The target was a ribonuclease T2 family protein from Medicago truncatula.

Target sequence: MAAPRYHHLTRTDQWPPAACINSFRRCKHPIPKYFTLHGLWPSNRALPHPEWCTPPLFDPNEIVGLVSKLSVEWPNLFGADEILWRHQWEKHGSCTPFKEYDYFKLGIELMEEFNLTAILENNAIIPRVAPYRTQDISDAIEYSNLGVKPSLICVGVFLTEIKLCLDPLAQKYKVCPYLSKNCPNKLHLST

Starting nanobody, numbered sequentially along the chain: QVQLVESGGGLVQAGGSLRLSCAASGFTGRIVHSGWYRQAPGKEREFVAAIYWKGDLIYYADSVKGRFTISRDNAKNTVYLQMNSLKPEDTAVYYCAVYVTEDDLFPEYKEYWGQGTQVTVSS

All structures and binding effects described here were predicted by computation, not measured.

For the binder in complex with the target, the L105T/F106W mutant was predicted to be affinity-neutral. In CDR3, L105 had rested against target R25, which the shorter threonine only grazed. W106 kept the phenylalanine's contacts with target N76, L84 and H87, though not I83. Both positions appeared to have some latitude, but the starting design was retained.

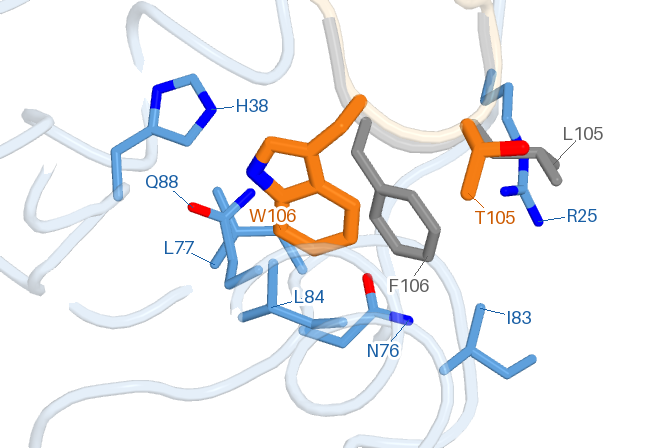
L105T/F106W near target R25, N76, I83 and L84, with old side chains in gray, new ones in orange and target residues in blue. Dashes in these pictures mark polar contacts in a single prediction; a bond that most other predictions lack is treated as absent in the text.

Predicted affinity for E108H was compromised. The CDR3 glutamate had formed a salt bridge with target K91, hydrogen-bonded to target H92 and lain against target W41. Histidine merely brushed K91. Losing the negative charge probably cost more than a new contact between binder T101 and target F24 repaid, and the mutation was dropped.

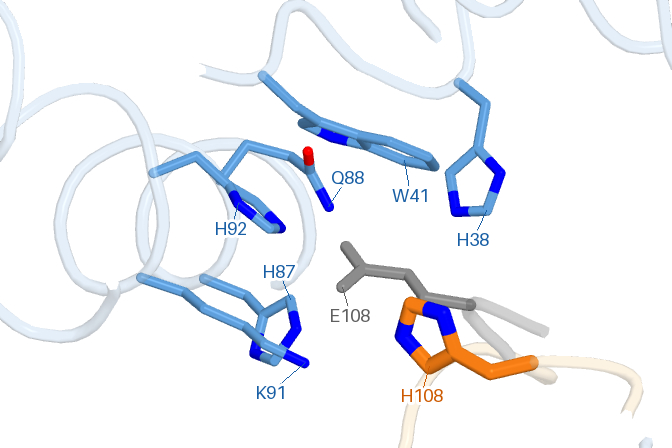
E108H beside target W41, K91 and H92.

The computed effect of Y59N was neutral for binding. The CDR2 tyrosine had touched target V157 and F158, whereas asparagine reached only V157. The ring's contact with F158 therefore seemed dispensable, but with no advantage to the change, Y59 stayed.

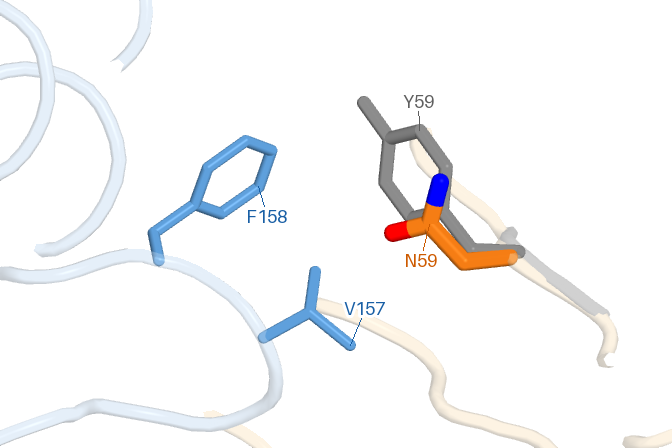
Y59N near target V157 and G156's neighbor F158, with the old binder laid onto the new pose.

The H33V/E111K mutant was predicted to be strongly affinity-enhancing. In CDR1, H33 had contacted target V155, and valine fitted against both V155 and G156. Binder Y99 also gained contact with G156. Position 111 in CDR3 remained peripheral, grazing target S180 before and N182 afterward. A compact nonpolar residue at 33 may have let the surfaces settle together, although the charge reversal was not tested separately. This mutant became the best design so far.

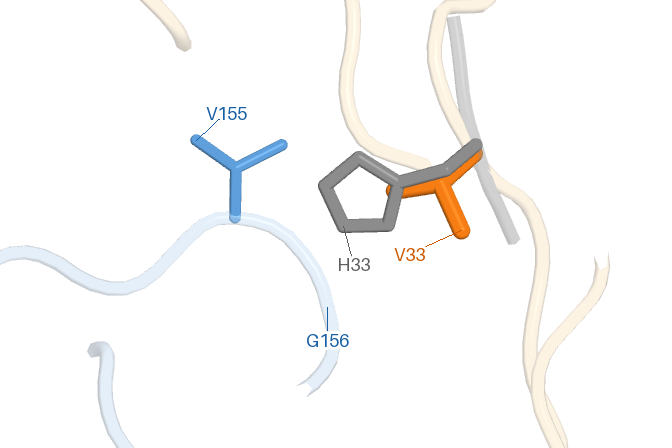
H33V against target V155 and G156, with the old binder superimposed on the new pose.

Modelled affinity for V33L was severely compromised. Leucine touched the same target residues as valine, V155 and G156, so the contacts alone did not explain the loss. Since leucine and the original histidine are both larger than valine, limited room was a plausible inference. V33 was kept.

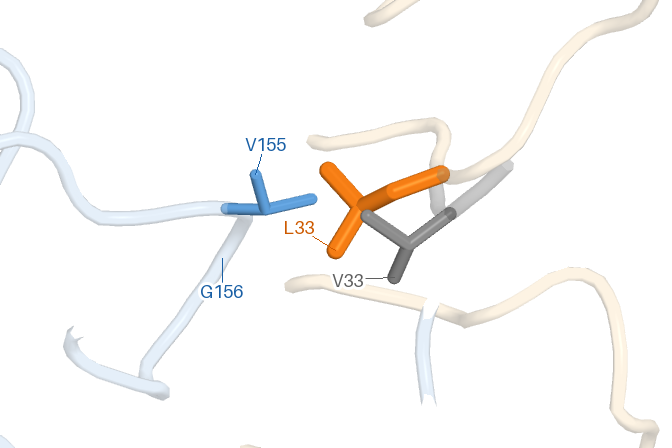
V33L beside target V155 and G156.

The effect of R30T/P107V was predicted to be unfavorable for binding. In CDR1, threonine preserved the arginine's contact with target F24. In CDR3, valine leaned on target F78, which proline had only skimmed, while binder V33 lost target G156. Removing proline may have loosened the loop, but neither mutation could be singled out, and both were discarded.

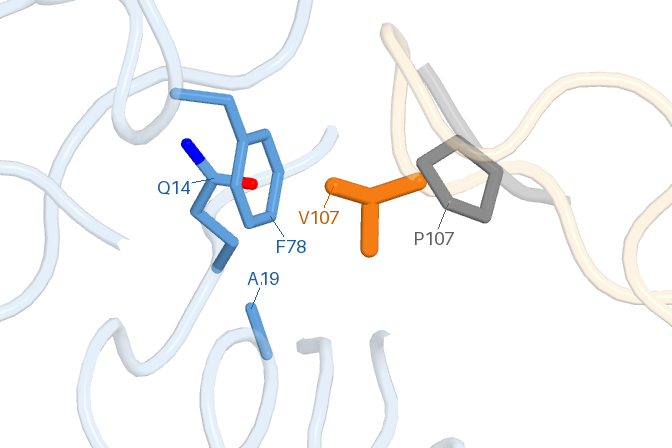
P107V among target Q14, A19 and F78.

In the modelled complex, L57H/Y99L was a strongly affinity-reducing change. Position 57 in CDR2 made only glancing contact with target I21 as either residue. In CDR3, Y99 had covered target V155 and G156 and hydrogen-bonded to the backbone of target N182, whereas leucine kept only V155. Binder Y109 also lost target N22. Gains elsewhere, including a bond from the binder's L105 backbone to target R25, evidently did not compensate, and the pair was rejected.

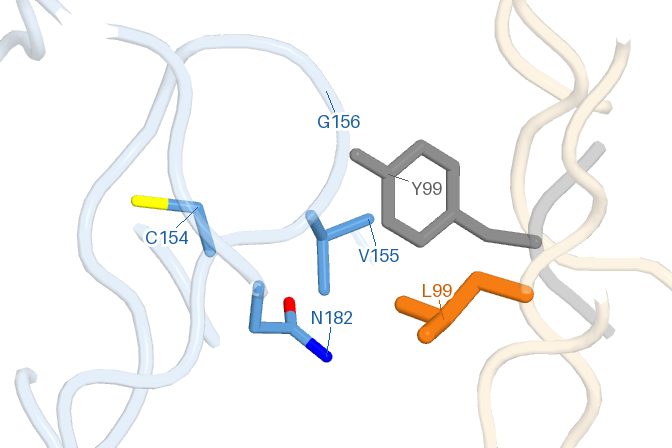
Y99L, from the double mutant, near target C154, V155, G156 and N182.

Computed affinity for Y59R/Y109D was greatly compromised. R59 held target V157 but not F158, much as the tolerated asparagine had. In CDR3, Y109 had lain against target N22 and V155, while aspartate found no stable partner. Binder V33 also lost target G156, and binder L105 lost target R25. Replacing a ring with a charge beside valine was a likely cause, though the arginine could have contributed. Neither mutation was kept.

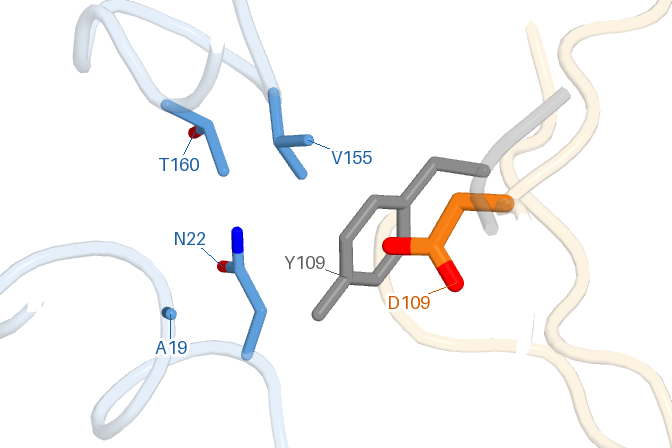
Y109D near target A19, N22, V155 and T160.

On its own, Y99L was predicted to be highly unfavorable for binding. Leucine again retained target V155 while giving up G156 and the hydrogen bond to the N182 backbone, and binder Y52 traded target I21 for V155. Y99L thus sufficed for a large loss without L57H, suggesting that this site needed a side chain able to bond to the target backbone. The best design so far kept Y99.

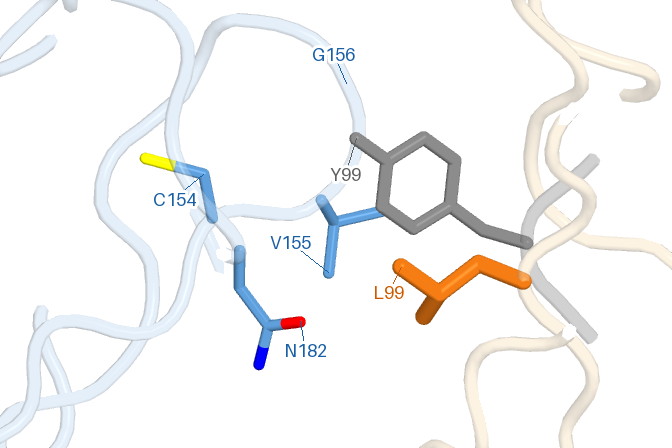
The single mutation Y99L beside target C154, V155, G156 and N182.

The L105Y mutant was modelled as affinity-neutral. Tyrosine kept the leucine's contact with target R25, added target F78 and I83, and hydrogen-bonded to target N76. The richer contacts did not explain the unchanged result; perhaps the cost of ordering and desolvating the larger side chain offset them. L105 remained.

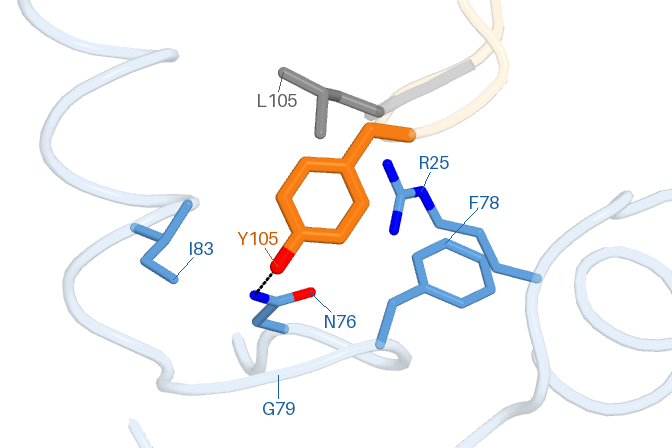
L105Y among target R25, N76, F78 and I83.

Expected affinity for Y52F/Y59F was compromised. Both CDR2 rings kept their packing partners, and F59 even added target H188. However, Y52 had hydrogen-bonded to the backbone of target V155 and V157, which phenylalanine, lacking a hydroxyl, could not do. Because position 59 had earlier tolerated losing tyrosine, the Y52 hydroxyl was the likelier explanation. Both tyrosines were retained.

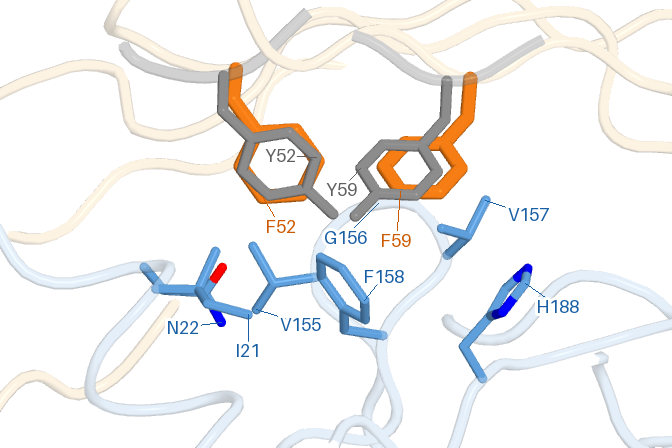
Y52F/Y59F near target I21, V155, V157, F158 and H188.

The predicted effect of F106W/Y109Q was neutral for binding. Tryptophan stayed on target L84 and H87 and gained a hydrogen bond to H87, but lost N76 and I83. Glutamine kept target V155 while releasing N22. Binder V33 and L105 lost target G156 and R25, respectively. The mutations may each have been mild or may have offset one another, and neither was adopted.

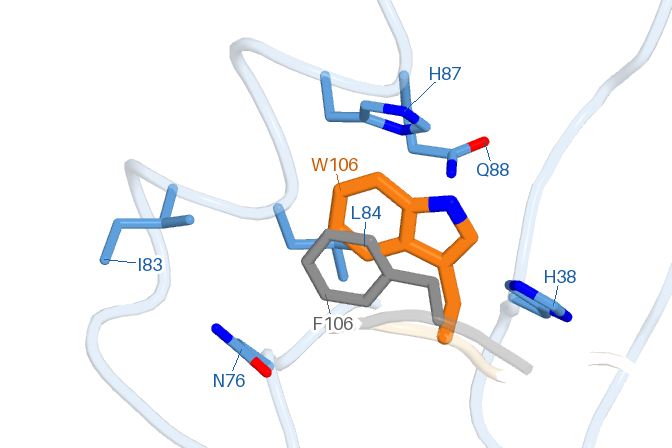
F106W beside target N76, I83, L84 and H87.

The Y52N/F106M mutant was computed to be strongly affinity-reducing. Its complex could not be modelled reliably, so the new contacts were unknown. Previously, Y52 had bonded to the target backbone and touched target I21 and F158, while F106 had sat against target N76, I83, L84 and H87. Removing both rings may have weakened separate anchors at once. The mutant was set aside.

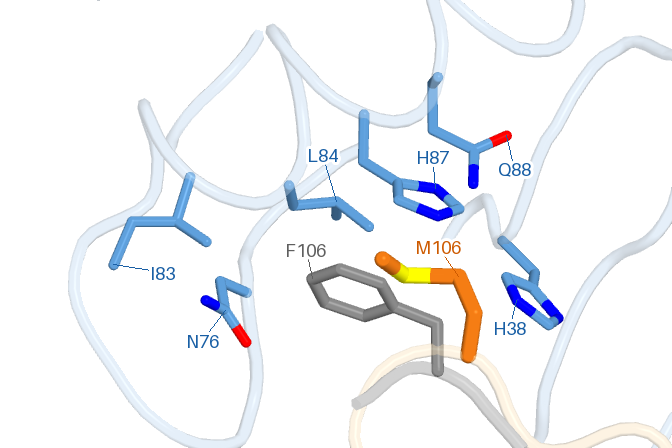
F106M with target N76, I83, L84 and H87.

Predicted affinity for Y99H was improved. Histidine remained against target V155 and exchanged the tyrosine's bond to the N182 backbone for bonds to the backbone of target C154 and G156. Elsewhere, binder V32 gained target V155, and binder E108 formed a salt bridge with target K91. Histidine can both donate and accept hydrogen bonds, which plausibly suited this stretch of backbone better than tyrosine and far better than leucine. Y99H joined H33V/E111K in the best design so far.

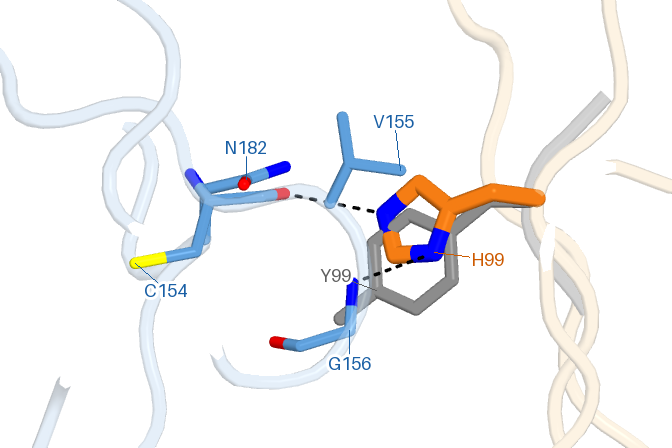
Y99H near target C154, V155, G156 and N182.

The modelled effect of Y52P was highly unfavorable for binding. Proline made no lasting contact, forfeiting the tyrosine's packing against target I21 and F158 and its bonds to the V155 and V157 backbone. Binder H99 also lost its bond to target G156. Proline may additionally have distorted CDR2, and Y52 was kept.

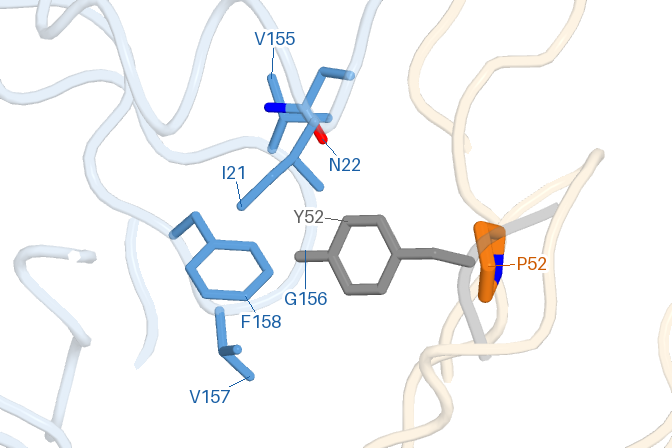
Y52P beside target I21, V155, V157 and F158.

For the bound nanobody, R30W/V32M was predicted to be affinity-reducing. In CDR1, tryptophan contacted target F24 as arginine had. Methionine kept target N22 but left V155 for S23 and F24. Contacts also shifted farther away, with binder E44 losing its bond to target N185 and binder Y109 gaining target T160. The added bulk may have reseated the binder, but the cause was unresolved, and neither mutation was carried forward.

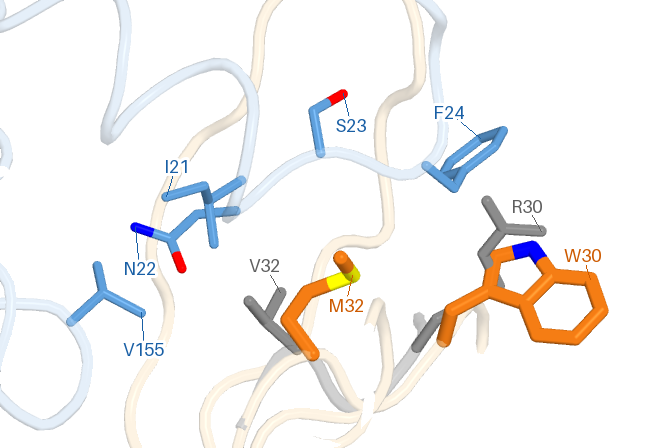
R30W/V32M near target N22, S23, F24 and V155.

Computed affinity for T101L was improved. The CDR3 threonine had scarcely reached target F24, whereas leucine packed against it. Binder F47 gained target P184, while binder E44, Y52 and E108 lost their interactions with target N185, I21 and K91, respectively. Covering the phenylalanine with a longer nonpolar side chain probably outweighed those losses, and the mutation was kept.

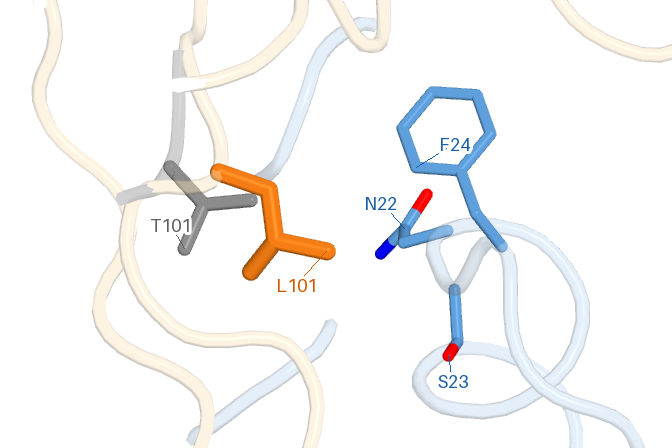
T101L beside target N22, S23 and F24.

The best design overall carried H33V/Y99H/T101L/E111K. It was predicted to bind far better than the starting nanobody, and its interface was modelled with confidence.

Final sequence: QVQLVESGGGLVQAGGSLRLSCAASGFTGRIVVSGWYRQAPGKEREFVAAIYWKGDLIYYADSVKGRFTISRDNAKNTVYLQMNSLKPEDTAVYYCAVHVLEDDLFPEYKKYWGQGTQVTVSS

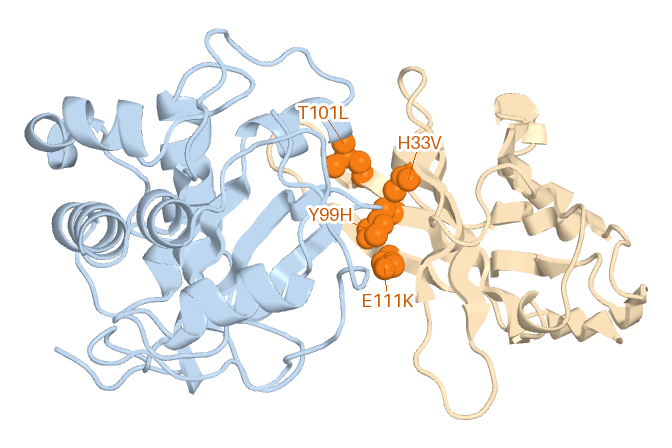
The final complex, with the target in pale blue, the binder in pale orange and the mutated side chains as orange spheres.

Taken together, the predictions favored a binder that fitted closely around target C154 to F158 and hydrogen-bonded to its backbone. On the binder, this meant tyrosine at 52, histidine at 99 and a compact valine at 33, although valine's gain was seen only together with E111K. They also favored a nonpolar leucine at 101 against target F24. An aromatic residue at 106 lay against target L84 and H87, and Y109 covered target N22 and V155, while binder positions 59 and 105 were more permissive.

The predictions disfavored leucine at 33 or 99, proline at 52 and, in the starting design, histidine in place of E108. Paired mutations also argued, less directly, against removing the Y52 hydroxyl, placing aspartate at 109, replacing P107 or enlarging positions 30 and 32. Additional contacts alone did not reliably raise predicted affinity; the favored side chains matched the space and polarity of the target surface they faced.